User: The target is ferrous iron transport protein A from a Cloacimonadota bacterium: MRNKPLNKGHQHNDNQHHHGQKTIHDLRNGESSEIKDILGGRQFINKAESLGIRKGVKITKVSSQMMHGPVTIKVGQTQIALGHRMANKIIVK

The starting antibody Fv is: VH: QVQLQQSRAELARPGASVKMSCKASGYTFTKYSIQWVKQRPGQALEWIGYIDPSSGSTKNNQKFKDKATLTADKSSSTAYMQLSSLTSDDSAVYYCARFYDALEYWGQGTTLTVSS VL: DIVLTQSPAILSVTPGDSVSLSCRASQSVRVLLHWYQQRSHESPRLLITYADWLDSGIPSRFSGNGSGTDFTLNINSVETEDFGMYFCQQQLTISMTFGGGTKLEIK

Backbone model:
Amino acid sequence: MRNKPLNKGHQHNDNQHHHGQKTIHDLRNGESSEIKDILGGRQFINKAESLGIRKGVKITKVSSQMMHGPVTIKVGQTQIALGHRMANKIIVK
Amino acid sequence: QVQLQQSRAELARPGASVKMSCKASGYTFTKYSIQWVKQRPGQALEWIGYIDPSSGSTKNNQKFKDKATLTADKSSSTAYMQLSSLTSDDSAVYYCARFYDALEYWGQGTTLTVSS
Amino acid sequence: DIVLTQSPAILSVTPGDSVSLSCRASQSVRVLLHWYQQRSHESPRLLITYADWLDSGIPSRFSGNGSGTDFTLNINSVETEDFGMYFCQQQLTISMTFGGGTKLEIK
């Protein structure tokens, strides 16, 4: 959602982790989990789904040596690198 | 306001090394990676690599693994790139950029000229 | 490497024209494609993320569409400040690549 400043970018408190909920940032490299929820409005969820990211789908964190750069995940047979905005909104079991 | 201030233009001879800087302000330096990009005149942008300023971890494009060394100094909020064994192919403008979803904030660029 | 081919290389238009710039990927990048503008003697400026999300502060005359291998940047009613280079960039993997660019110039 472009019109709603998700904080993004320059918000330094990183509230993107949504206290009490596990995101893909909390997975270890090589760890798999099931997507529990995708936070955000309809347009954001549609974009995630076009990448194969939807509730109930299994994902694997391929690598992230840093929580501040792209996060590579595997969805099905495809590896993709997600930016922070999308990564912070994917809740996992 | 996020700013990335890059060091001044460099003139070097073949075989030398140069180290350029990218000073960040207006945000928490350790919260975002710094990406480095090369642009030769009239050519496409090439991704060099990135550094995580909090840990010092880096990831380089394989093409640049022996050319570019990325470091960061948390106390001065400055990222550095050293280019070694310079050749004329290294003559370019070099940008640092801060990543969030893409490359949202860019430095002004540092021009490197390598002349024999 | 994922190759991004932009066309046309040069697009000459009069202010007020509407234009479309093409970026074609050598393999599917899904929607992980971004667009940048670079005016003469300036650093690049992010316009669009994930194929069609306009970045904050970018005029609404810019829009993007596409997925997979074929992507388009649209500029509705070109303004004088829009002349310059436009690059697409893929982020399917951490190893980013950029297109060769389209130069938008005044006719």

Where do they meet?

Expert: The heavy chain covers the target's Met66–Pro70 loop and the helix beginning at His84, while the light chain reaches Lys47, Leu51, Ile80 and Met86. All structures and outcomes here are computed, not measured. Antibody residues carry H: or L:, target residues have no prefix, and numbering is sequential along each chain.

User: H:Phe99 touches Gly69, Pro70, Gly83 and His84; H:Tyr100 touches Gly9, His84 and Arg85. If built, would H:F99R/H:Y100G outbind its parent, the best design so far?

Expert: Probably not; it would fall short. The pose shifts, H:Arg99 touches only Pro70, and H:Gly100 keeps just a backbone hydrogen bond with His84. Lost aromatic packing is the likely cost.

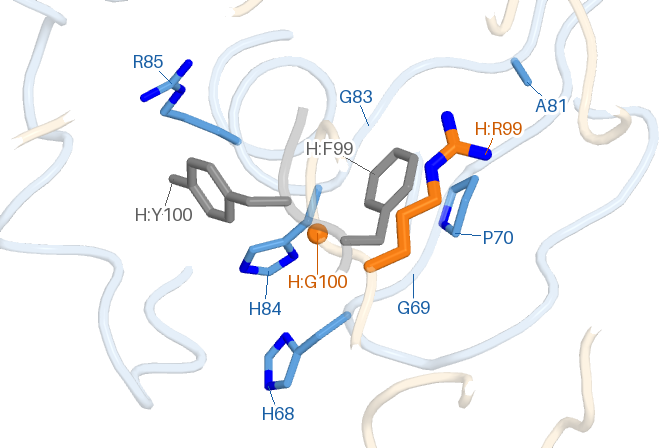
H:F99R/H:Y100G near Pro70, His84 and Arg85, with old side chains gray, new ones orange and target residues blue. Each close-up shows one of several predicted models, with close polar atoms joined by dashes; a bond that most other predictions lack is treated as absent in the text.

User: H:Asp52 rests against His68, and H:Asp101 hydrogen-bonds to the His84 and Arg85 backbone. Is H:D52Y/H:D101R a downgrade?

Expert: Yes, a large predicted downgrade. No reliable pose emerges, so crowding by the bigger side chains is only a guess.

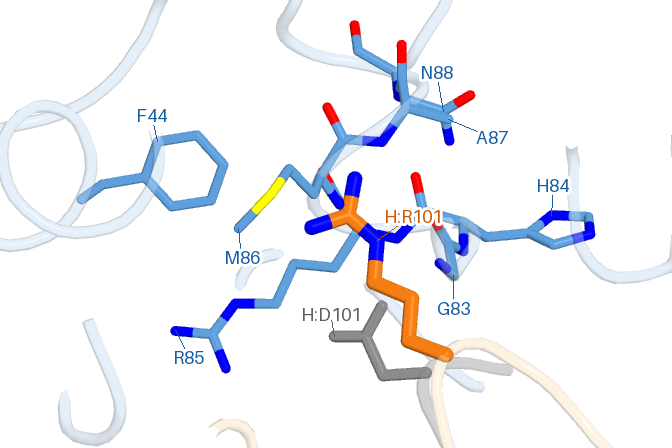
H:D101R overlaid on the parent's pose, near His84 and Arg85.

User: H:F99V/L:Y50F changes the ring on Pro70 and a tyrosine that touches Lys47 and Met86 and bonds to Gly83's backbone. Where does it land?

Expert: Below the parent, as predicted, with an uncertain pose. Losing either the ring or the hydroxyl could be responsible.

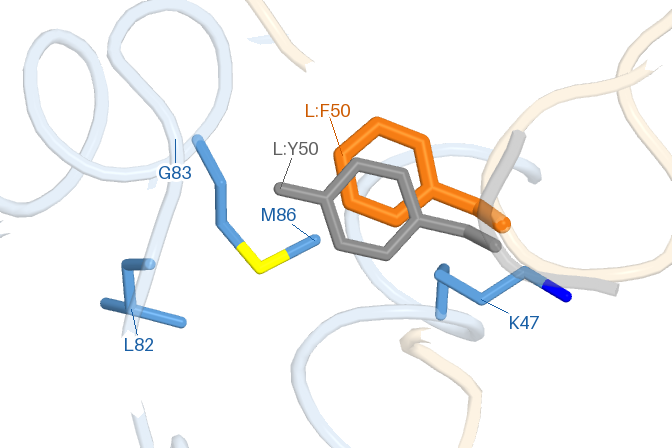
L:Y50F overlaid on the parent's pose, near Lys47, Gly83 and Met86.

User: H:Y100D replaces the ring lying against His84 and Arg85. Would it beat the parent?

Expert: Probably not; it would fall far short. Its placement is unreliable, but a negative charge near Arg85 seems a poor replacement for aromatic packing.

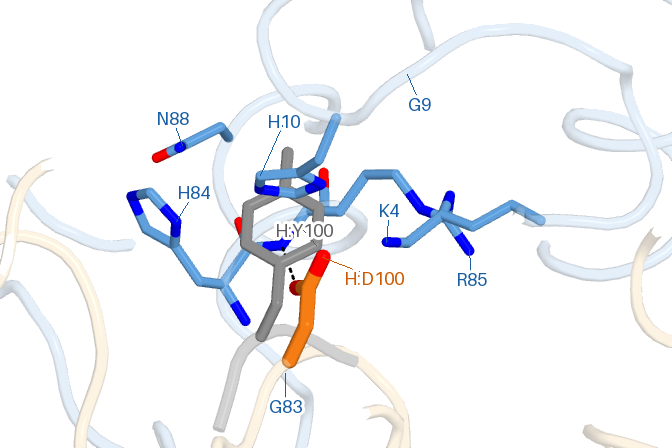
H:Y100D near Gly9, His84 and Arg85.

User: H:D101Q alters the aspartate that touches Arg85 and bonds to the backbone there. Should it count as a downgrade?

Expert: No, a predicted upgrade, and it becomes the parent. H:Gln101 lies against Gly83 and Arg85, keeping the bond to Arg85's backbone. A longer, neutral amide may suit this helix end better, though the pose also shifts and rearranges contacts around His68.

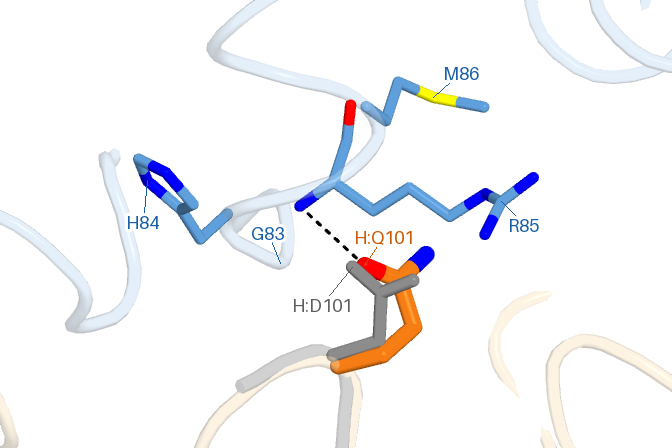
H:D101Q beside Gly83, His84 and Arg85.

User: H:Asp52 now touches Met66, and L:Leu92 shares a backbone hydrogen bond with Ala81. Where does H:D52L/L:L92I land?

Expert: Far below the parent in the predictions. H:Leu52 meets Gln65 instead, while L:Ile92 loses its bond and only grazes Gln79, Ile80 and Ala81. Either substitution could be responsible.

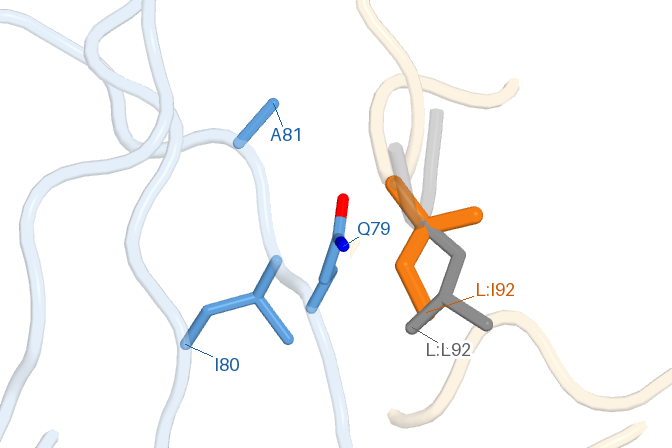
L:L92I beside Gln79, Ile80 and Ala81.

User: H:D52A/L:L32V shortens that same aspartate and a leucine touching Leu51 and Ile80. Would it outbind the parent?

Expert: Probably not; it would fall short. H:Ala52 still reaches Met66, but L:Val32 loses Ile80 and scarcely meets Leu51. Valine may be too short to bridge this hydrophobic patch, although its effect is not isolated.

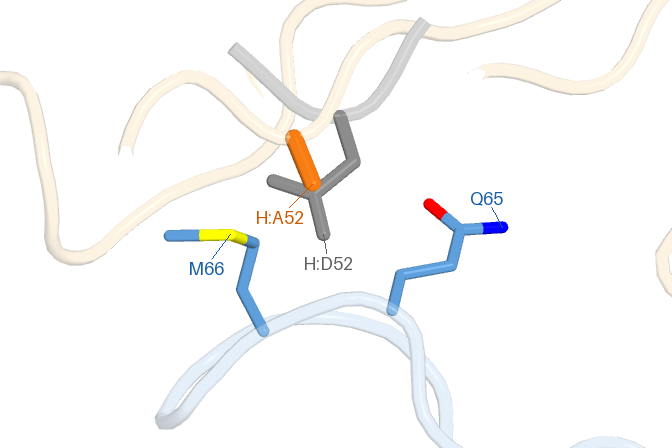
H:D52A near Gln65 and Met66.

User: L:Arg30 touches Leu51 and hydrogen-bonds to its backbone and to Thr78; L:Val31 touches Lys47 and Leu51. Is L:R30L/L:V31I a downgrade?

Expert: No, a computed upgrade, and both substitutions carry forward. L:Leu30 gives up the hydrogen bonds but stays on Leu51, and L:Ile31 retains both partners. Nonpolar coverage around Leu51 may be worth more than those bonds, for which water competes.

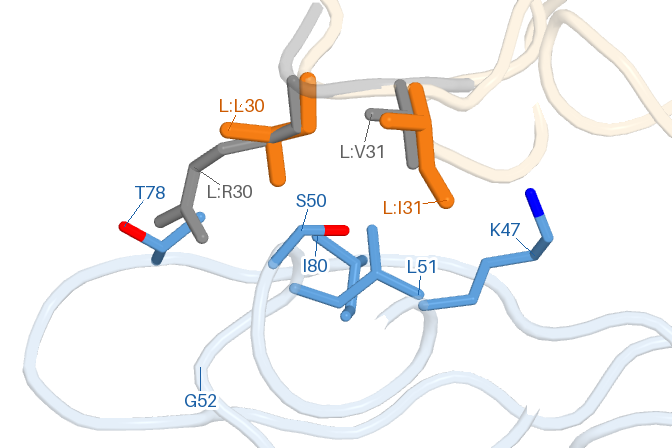
L:R30L/L:V31I near Lys47, Leu51 and Thr78.

User: H:Leu103 has no stable target contact, while L:Tyr50 meets Lys47, Gly83 and Met86. Where does H:L103F/L:Y50W land?

Expert: Above the parent by prediction, so it takes over. H:Phe103 likewise lacks a lasting contact. L:Trp50 drops the hydrogen bonds to Lys47 and Gly83 but spreads across Phe44, Lys47, Arg85 and Met86, and the pose shifts, reorganizing contacts at His68. The broader ring plausibly helps, though H:Phe103 could contribute indirectly.

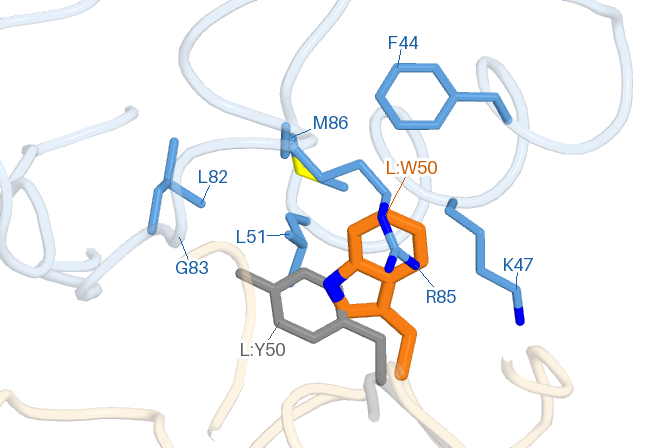
L:Y50W among Phe44, Lys47, Arg85 and Met86.

User: H:Q101D/L:W50Y reverts that tryptophan and the glutamine now bonded to the Arg85 and Met86 backbone. Would this variant beat the parent?

Expert: Probably not; it would fall far short. H:Asp101 bonds to the backbone of His84 and Arg85 but not Met86, and L:Tyr50 regains its hydrogen bonds while losing Phe44 and Arg85. The larger residues' reach appears to matter.

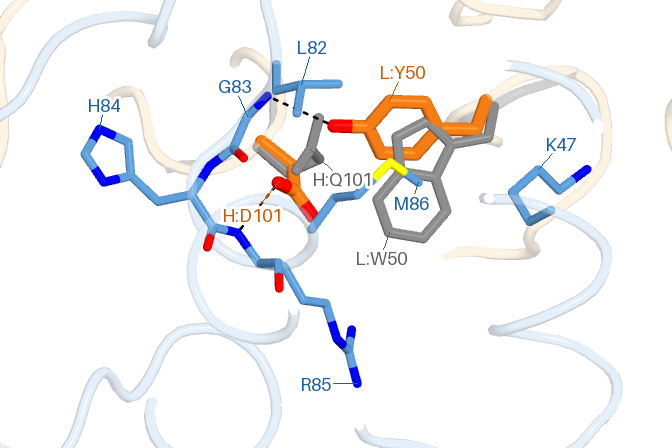
H:Q101D/L:W50Y near Lys47, Arg85 and Met86, with the parent overlaid on the new pose.

User: H:Ser54 hydrogen-bonds to His68, and L:Asp52 forms a salt bridge with Lys47. Is H:S54Y/L:D52T a downgrade?

Expert: Yes, a steep one in the predictions, with no dependable pose. Threonine cannot form the salt bridge and tyrosine may crowd His68, so either could hurt.

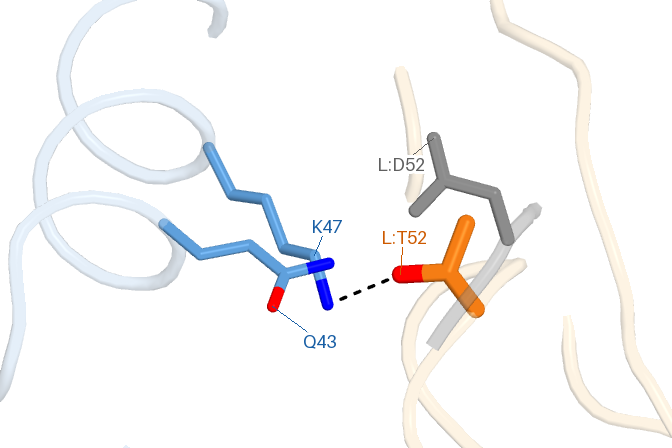
L:D52T near Gln43 and Lys47.

User: H:Lys31 only brushes His68. Where does H:K31G land?

Expert: On par, as modelled, so the parent stays. The H:Gly31 backbone bonds to Asn15, and the lysine side chain seems to contribute little.

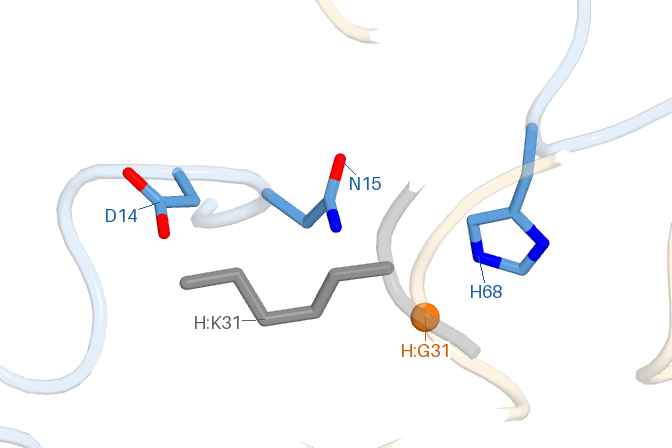
H:K31G near Asp14, Asn15 and His68.

User: H:K31H/L:L92I changes that lysine and the leucine now touching Ile80 while bonded to Ala81. Would it outbind the parent?

Expert: Probably not; it would trail badly. H:His31 meets Met67 and His68, and L:Ile92 keeps both contacts. Elsewhere, H:Asp52 loses its bond to His68's backbone and L:Leu32 loses Ile80. The harm may be indirect, since the substituted residues' own contacts do not explain it.

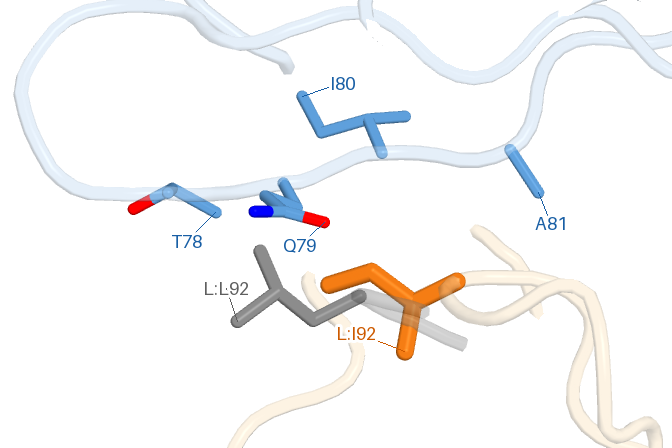
L:L92I beside Thr78, Gln79, Ile80 and Ala81.

User: H:Gln101 contacts Gly83, Arg85 and Met86; L:Trp53 covers Gln43, Phe44 and Lys47. Is H:Q101D/L:W53F a downgrade?

Expert: Yes, a large one is expected. The pose shifts, H:Asp101 loses Gly83 and Met86, and L:Phe53 loses Phe44. The aspartate gains a salt bridge with Arg85, which apparently cannot offset the reduced coverage.

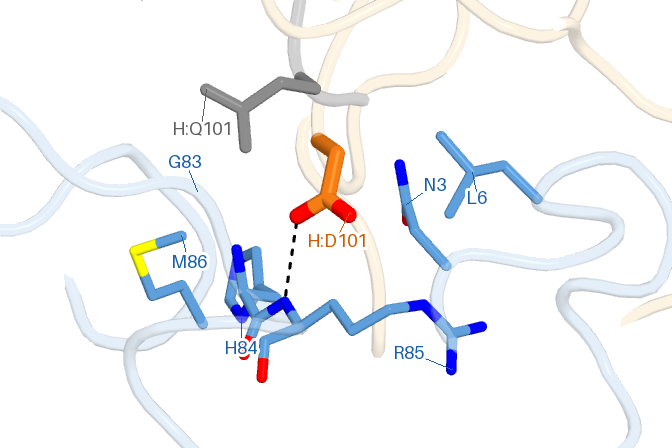
H:Q101D near Gly83, Arg85 and Met86.

User: H:S54T/L:L92V alters the serine bonded to His68 and the leucine against Ile80. Where does it land?

Expert: Far below the parent, according to the predictions. H:Thr54 loses its hydrogen bond and only skims His68, H:Asp52 loses its bond to that residue's backbone, and L:Val92 keeps its contacts. Threonine's extra methyl may disturb the His68 network, though valine could share the blame.

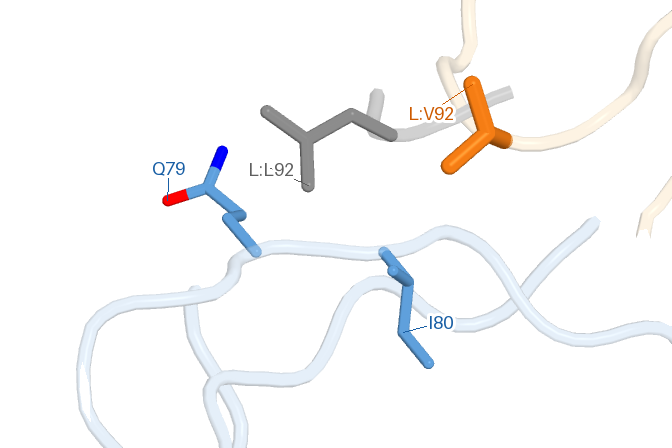
L:L92V beside Gln79 and Ile80.

User: Which design comes out best overall?

Expert: The variant carrying H:D101Q/H:L103F/L:R30L/L:V31I/L:Y50W, which has a confidently modelled interface and is predicted to bind far better than the start.

Its sequence is: VH: QVQLQQSRAELARPGASVKMSCKASGYTFTKYSIQWVKQRPGQALEWIGYIDPSSGSTKNNQKFKDKATLTADKSSSTAYMQLSSLTSDDSAVYYCARFYQAFEYWGQGTTLTVSS VL: DIVLTQSPAILSVTPGDSVSLSCRASQSVLILLHWYQQRSHESPRLLITWADWLDSGIPSRFSGNGSGTDFTLNINSVETEDFGMYFCQQQLTISMTFGGGTKLEIK

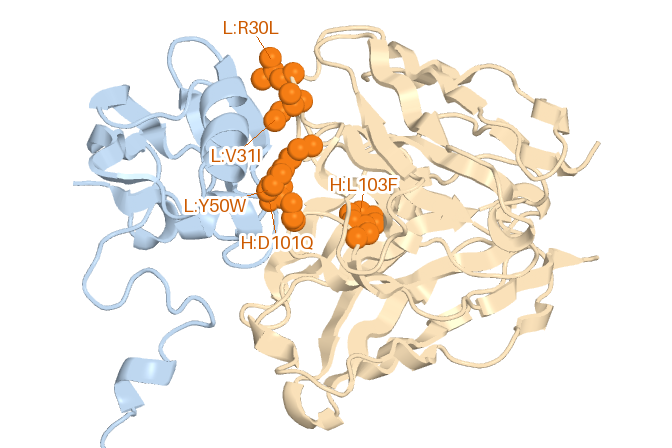
The whole final complex, with the target pale blue, the binder pale orange and side chains that differ from the start as orange spheres.

User: What does this target want from a binder?

Expert: The predictions favor broad nonpolar coverage from the light chain: aliphatic L:Leu30, L:Ile31 and L:Leu32 around Leu51, and the large rings of L:Trp50 and L:Trp53 over Phe44 and Lys47, with acidic L:Asp52 pairing with that lysine. On the heavy chain they favor aromatic H:Phe99 and H:Tyr100 against Pro70, His84 and Arg85, neutral H:Gln101 bonding to the helix backbone, and small, polar H:Asp52 and H:Ser54 at His68. H:Lys31 appears dispensable.

They argue against aspartate in place of H:Tyr100 or H:Gln101, despite the nearby Arg85. They also disfavor shrinking the interface rings, enlarging the residues that bond to His68, and replacing L:Leu92 with beta-branched isoleucine or valine. Those lessons rest mostly on paired substitutions, so each position's share remains uncertain.